The target is the acyl carrier protein from Terriglobus.

Target sequence: MTDIEQECIRRIAEAKGLPLHAVHLGTALDAIGVDSLDRVSLSFDLEEQYGIQIPESKLQSIQTVADVATAVQEAMPRTAGAGAKGPGPDGDASVGSA

Starting binder sequence: SSEEERERRRRRLERRAKYIERLFEEFEEERRRGEEGEERERKRRKLEELAERVLEAARELREEMGDEELKFLIEIVEEMLRVLKQ

Structure prediction before any mutation:
Amino acid sequence: MTDIEQECIRRIAEAKGLPLHAVHLGTALDAIGVDSLDRVSLSFDLEEQYGIQIPESKLQSIQTVADVATAVQEAMPRTAGAGAKGPGPDGDASVGSA
Amino acid sequence: SSEEERERRRRRLERRAKYIERLFEEFEEERRRGEEGEERERKRRKLEELAERVLEAARELREEMGDEELKFLIEIVEEMLRVLKQ
Repeated sequence: MTDIEQECIRRIAEAKGLPLHAVHLGTALDAIGVDSLDRVSLSFDLEEQYGIQIPESKLQSIQTVADVATAVQEAMPRTAGAGAKGPGPDGDASVGSA
Repeated sequence: SSEEERERRRRRLERRAKYIERLFEEFEEERRRGEEGEERERKRRKLEELAERVLEAARELREEMGDEELKFLIEIVEEMLRVLKQ
């Protein structure tokens, strides 16, 4: 399981107030009550974390947690491996600035 | 360059404001149809939270750039928040 897949699981569980073990890659988003507002909120979080842009239409068409992770992976630059700043730069809570 | 980075941030904010505006329109239509309850209140609070995040980021970028164009985006989001907080 990739780091992106693990992070999507974590964020979706948090968004719905579910324990981590209740959310898997195969989990259907509508089965756990993820609606349009939740999808937009999730996209804001993931875009900020990974420095990417996710079209709203893509998020509205996804069905499973794995599809969310795929959408993130597809939005990432293929060759930005060494400089990738996923959970690091803006996820740090020590300063608290935007 | 810094200008390219600011332009990317601006485009992201514009897209986000569009998402929120669309969701706000749907929320208002549901309200006019008389839909009520705990689910509507959850949606209201979530929408308010999203709008506040966009507003905060837009104000920050405007201070960095001195950009009059962000003024309209800020005004639109402020108006949505005013309605949501009624």

All structures and outcomes here are computed predictions, and none has been measured.

## Design 1

With E39L, R42Y and L50N, the binder is predicted to bind far more weakly than the starting design, which remains the template. No reliable pose emerges, so new contacts are unknown. The replacements, all in helix 2, remove R42's salt bridges to target D35 and D38 and put a polar group where L50 packs against target S41 and F44.

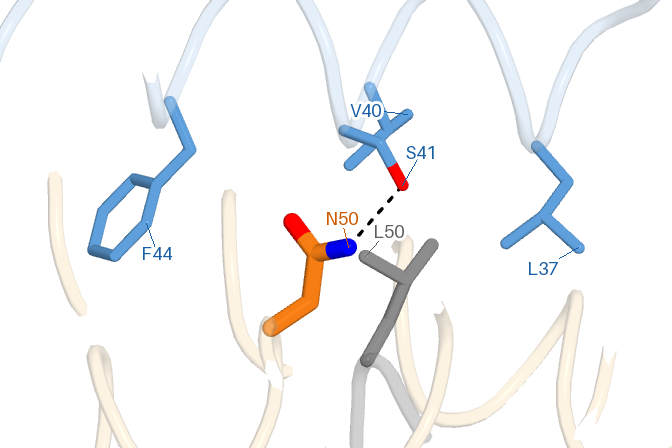
L50N near target L37, V40, S41 and F44, with the old side chain gray, the new one orange and target residues blue. Here and below, any dashes link polar atoms that lie close in one sampled model; only those that persist from model to model count as bonds in the text.

## Design 2

For the binder carrying Y19E and K46Y, predicted association is disfavored relative to the template. Y19, in helix 1, rests on target V40, F44 and E56 and hydrogen-bonds to the backbone of I54 and E56. Glutamate keeps only the V40 contact and brings like charge near E56, which may outweigh Y46's new hydrogen bond to target D38.

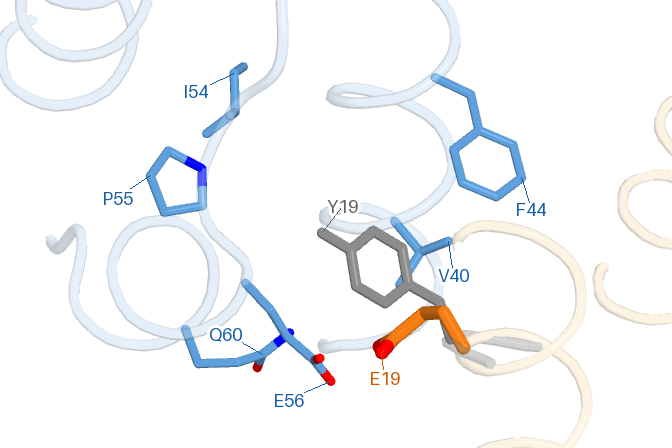
Y19E near target V40, F44, I54 and E56.

## Design 3

When L23I, R42H and L50F enter the template, predicted binding declines. L23 lies against target S36, L37 and V40, whereas isoleucine only grazes L37. H42 gives up arginine's salt bridges, although binder K46 takes them over. F50 additionally reaches target V40, but binder I20 leaves F44, so the ring may reshuffle the packing without improving it.

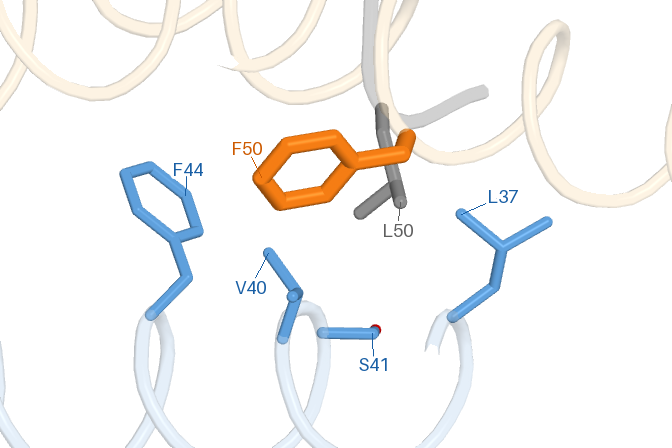
L50F near target L37, V40, S41 and F44.

## Design 4

The predicted effect of Y19T, L50I and I76L is neutral, and the template stays. T19 keeps target V40 and a hydrogen bond to E56 but loses F44, while I50 adds V40 to leucine's contacts. Loss and gain may cancel. Position 76, in helix 3, has no lasting target contact either way.

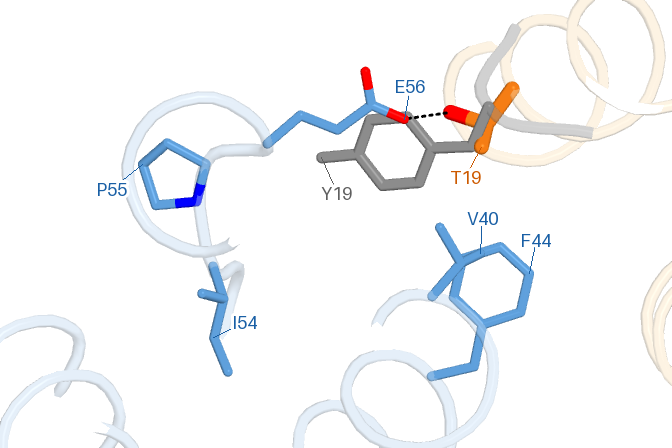
Y19T near target V40, F44 and E56.

## Design 5

With R15D, R16L and L47H, the binder is expected to bind more weakly than the template. R15 pairs with target E47, and R16 with E47 and E48. D15 makes no stable contact, L16 retains only packing on target F44, and H47 settles against target L37. The pose shifts, plausibly because helix 1 loses its hold on the acidic patch.

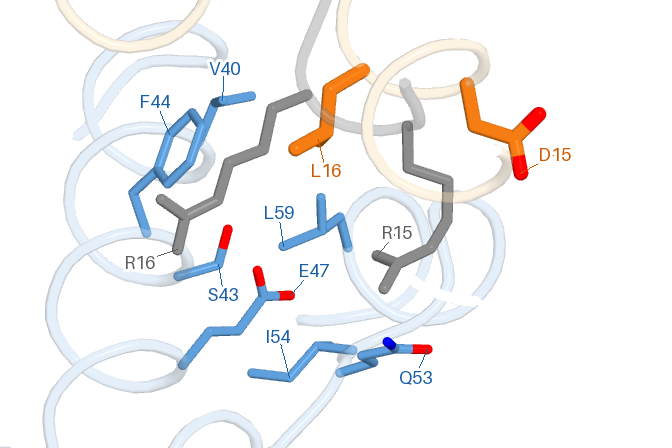
R16L and R15D near target F44, E47 and Q53.

## Design 6

For R16L with L47I, modelled association is strongly disfavored, and no dependable pose is found. L47 only brushes target L37, so losing R16's salt bridges and its hydrogen bond to the target F44 backbone seems the likelier cause.

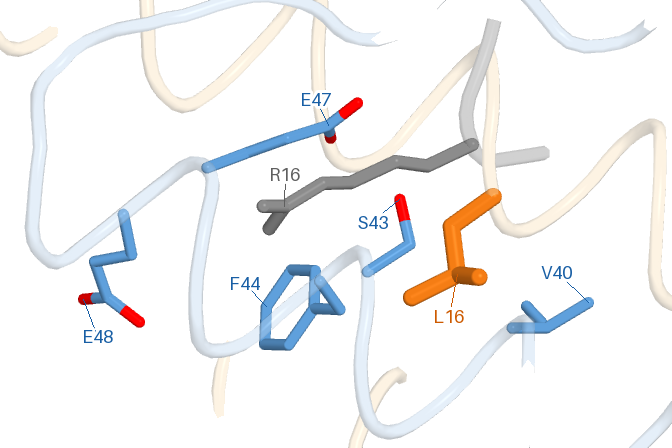
R16L near target F44, E47 and E48.

## Design 7

When R15H and K43W are introduced, predicted binding declines. H15 lies against target Q53 and E56 but lacks the salt bridge to E47. W43 keeps lysine's contact with target L37 and adds a hydrogen bond to D35, apparently too little to offset the lost positive charges.

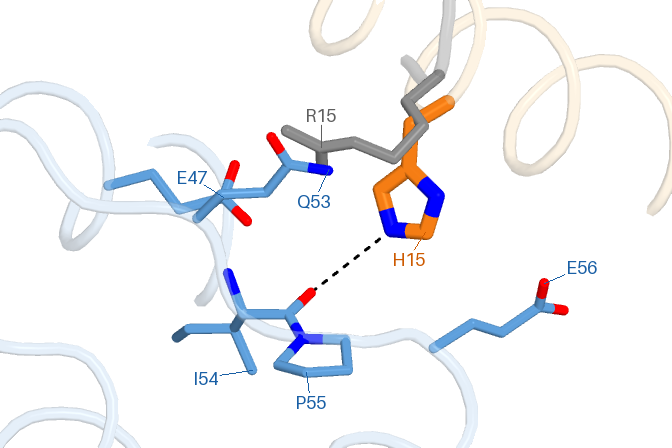
R15H near target E47, Q53 and E56.

## Design 8

The computed effect of R22E and L23F is unfavorable. F23 touches the same target residues as leucine, while E22 abandons the salt bridge to target E56. Binder Y19 also loses its hydrogen bonds to the target backbone, and binder R16 its pairing with E48, suggesting a wider loosening of helix 1.

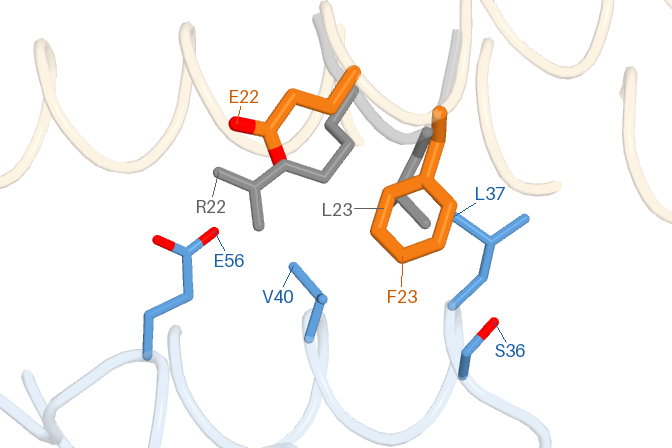
L23F and R22E near target S36, L37, V40 and E56.

## Design 9

With Y19I, R53M and A57R, the binder is predicted to bind more strongly, and it becomes the template. I19 packs against target V40 and E56 without tyrosine's hydrogen bonds. M53 keeps target F44 but drops the salt bridges to D45 and E48, while R57, a turn further along helix 2, picks up E48. Nonpolar contact at F44 with the charge moved outward may suit this surface, though no replacement is tested alone.

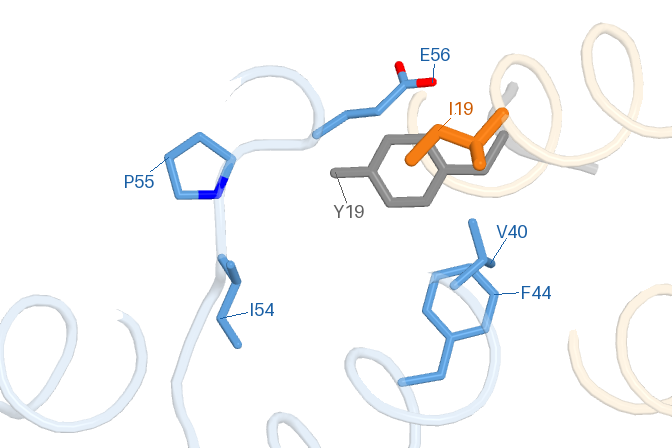
Y19I near target V40, F44 and E56.

## Design 10

For R16L, R22S and R42N, predicted association is strongly disfavored relative to the new template. Their salt bridges vanish: R16's to target E47 and E48, R22's to E56, and R42's to D35 and D38. L16 still touches target F44 and the shifted pose brings binder R12 to E47, but this seems poor compensation.

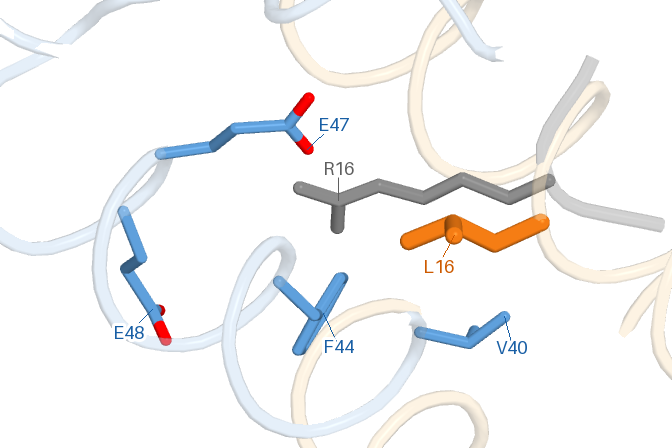
R16L near target F44, E47 and E48.

## Design 11

When R42M and K46M are introduced, modelled binding declines. M42 has no persistent contact, and M46 lies against target L37 and D38 without lysine's salt bridge. Target D35 and D38 are left without these positive partners, which probably matters more than relieving the repulsion between binder R42 and target K16.

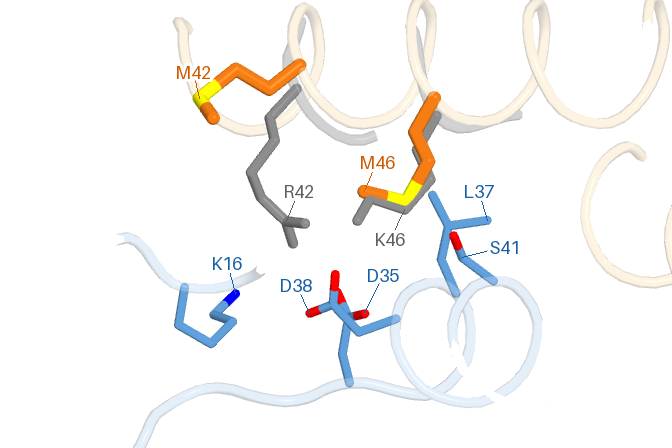
K46M and R42M near target K16, D35, L37 and D38.

## Design 12

The prediction for R16F and L50R is strongly unfavorable, with the binder docking differently. F16 touches target F44 but cannot pair with the glutamates. R50 leaves target S41 and F44 for L37 and a salt bridge to D35, suggesting that leucine's largely nonpolar site does not accommodate a charge.

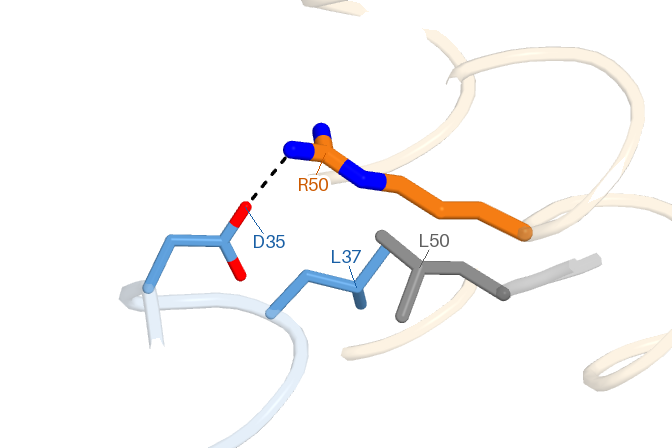
L50R near target D35 and L37, with the old binder overlaid on the new pose.

## Design 13

With I20V, L50A and R57Y, the binder is expected to bind far more weakly than the template. V20 still meets target F44, but A50 scarcely reaches S41 and F44, and Y57 forfeits the salt bridge to target E48. The pose shifts, perhaps because alanine underfills the center of the interface.

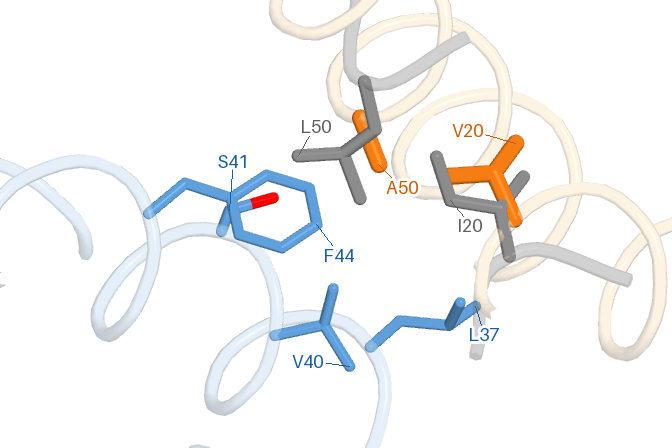
L50A and I20V near target V40, S41 and F44.

## Design 14

For E26T with L47S, computed association is strongly disfavored. E26's faint contact with target S36 disappears, S47 largely withdraws from target L37, and binder I19 loses target E56. These modest changes hardly explain so large a drop; L47 may also support the binder's own fold.

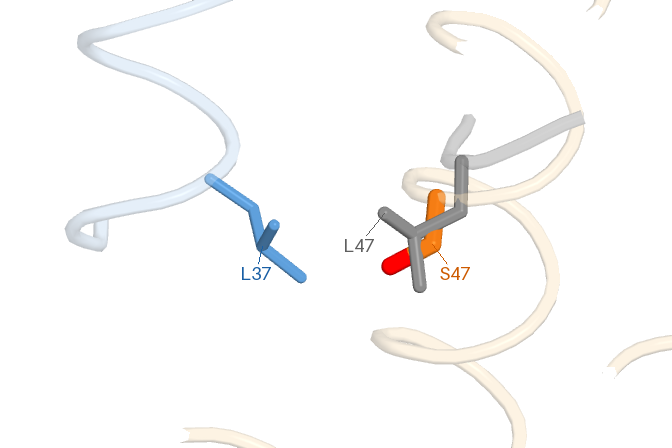
L47S near target L37.

## Design 15

When R12K, R15M and I19E are introduced, predicted binding declines. K12 keeps arginine's hydrogen bond to the target I52 backbone and adds one to that of E47. M15, however, recedes from target Q53, and E19 only skims V40, F44 and E56. As in design 2, glutamate seems ill suited between nonpolar and acidic neighbors.

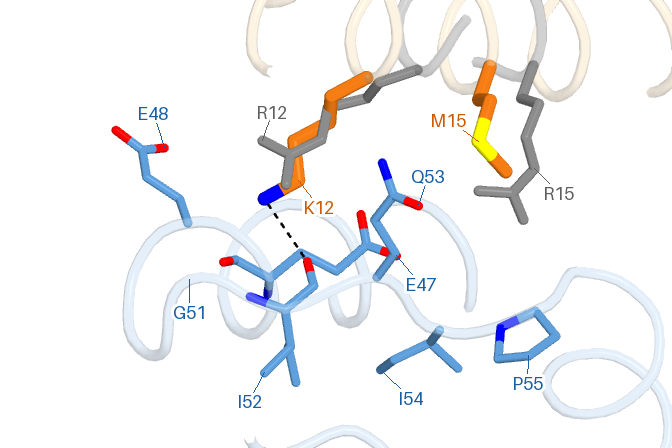
R12K and R15M near target E47, I52 and Q53.

## Design 16

The modelled effect of R16E, R22T and R57L is unfavorable. E16 stays on target F44 but faces E47 with like charge instead of a salt bridge. T22 and L57 lose their predecessors' links to target E56 and E48. Each change plausibly worsens the match to this acidic face.

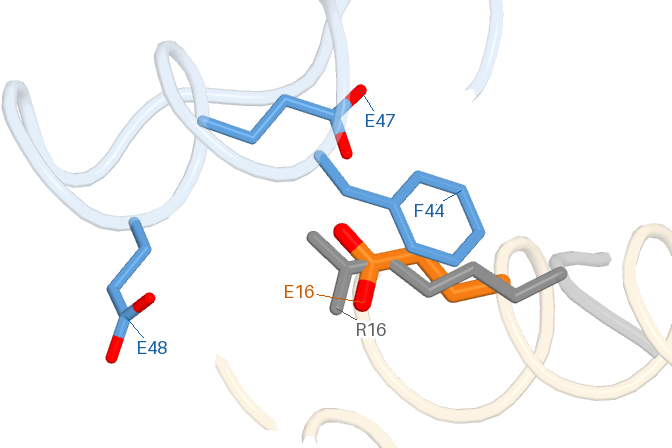
R16E near target F44, E47 and E48.

## Design 17

With R15A, R16K and K46Y, the binder is predicted to bind more weakly than the template. K16 preserves the packing on target F44 and the salt bridges to E47 and E48. The cost may instead come from A15, which nearly loses target Q53, or Y46, which trades the salt bridge to target D38 for a hydrogen bond.

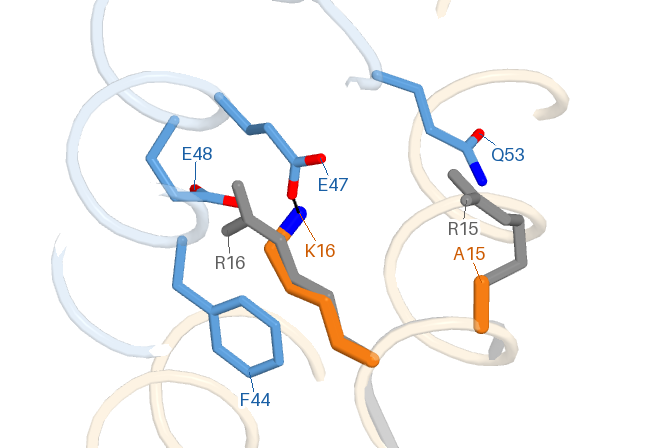
R16K and R15A near target F44, E47, E48 and Q53, with the old binder overlaid on the new pose.

## Design 18

For R16Q with L50I, predicted association is strongly favored, and this design becomes the template. Q16 stays on target F44 and hydrogen-bonds to E47, while binder R9 and R12 take over the pairing with E48. Position 16 can therefore be uncharged. I50 extends leucine's packing on target S41 and F44 to L37 and V40. L50I is also part of the neutral design 4, so its value may depend on its companions.

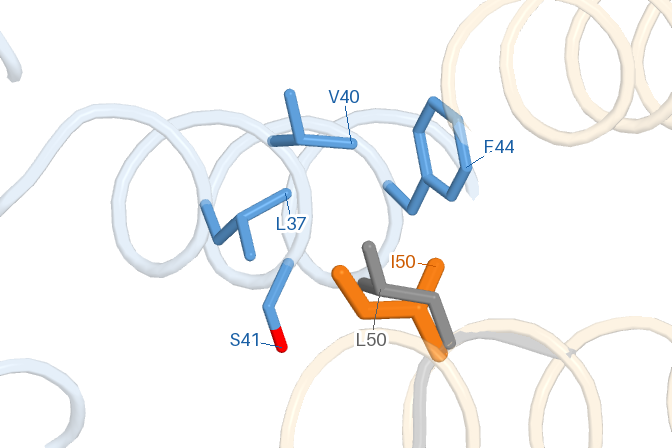
L50I near target L37, V40, S41 and F44, with the old binder overlaid on the new pose.

## Design 19

When R12G, R15Q and K46I enter this template, predicted binding declines. G12 loses the salt bridge to target E48, and Q15 exchanges the one to E47 for a hydrogen bond to the target I54 backbone. I46 keeps target L37 but cannot pair with D35 or D38. Binder R9 also releases E48 and I50's packing shrinks, so lost charges may loosen the center too.

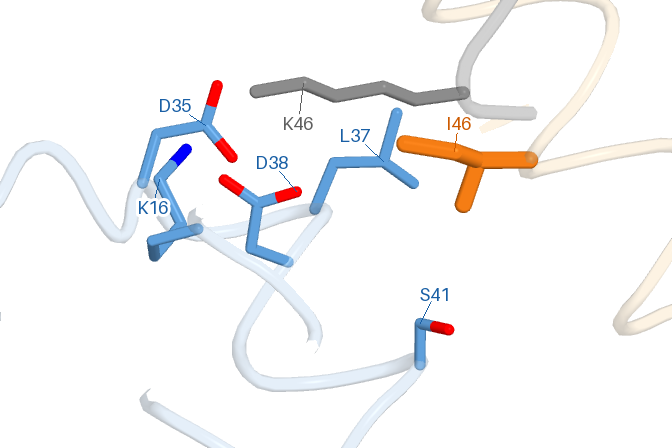
K46I near target D35, L37 and D38.

## What the predictions favor

The best design is design 18, which carries R16Q, Y19I, L50I, R53M and A57R and is predicted to bind far more strongly than the start.

Final binder sequence: SSEEERERRRRRLERQAKIIERLFEEFEEERRRGEEGEERERKRRKLEEIAEMVLERARELREEMGDEELKFLIEIVEEMLRVLKQ

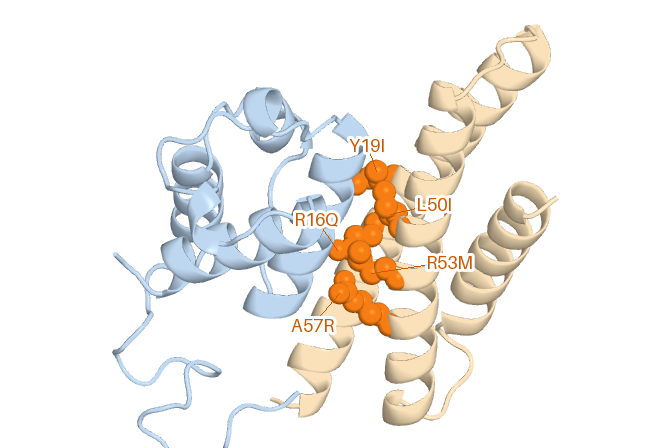
The final complex, with the target pale blue, the binder pale orange and side chains that differ from the start as orange spheres.

The predictions favor a nonpolar center over target L37, V40 and F44, supplied by medium-sized aliphatic side chains: binder I19, I20, L23, I50 and V54, with M53 alongside. At binder position 16, the best design has a polar, neutral glutamine that lies on target F44 while hydrogen-bonding to E47.

Around this center, they favor positive partners for the target's acids: binder R9 and R12 for E48, R15 for E47, R22 for E56, K46 for D35 and D38, and R57 for D45.

Because replacements always come in groups, individual blame is uncertain. The predictions argue against acidic residues at binder positions 15, 16, 19 and 22, leucine or phenylalanine at 16, serine at 47, and small, polar, charged or aromatic residues at 50. They also discourage removing a positive charge unless another residue takes over its salt bridge.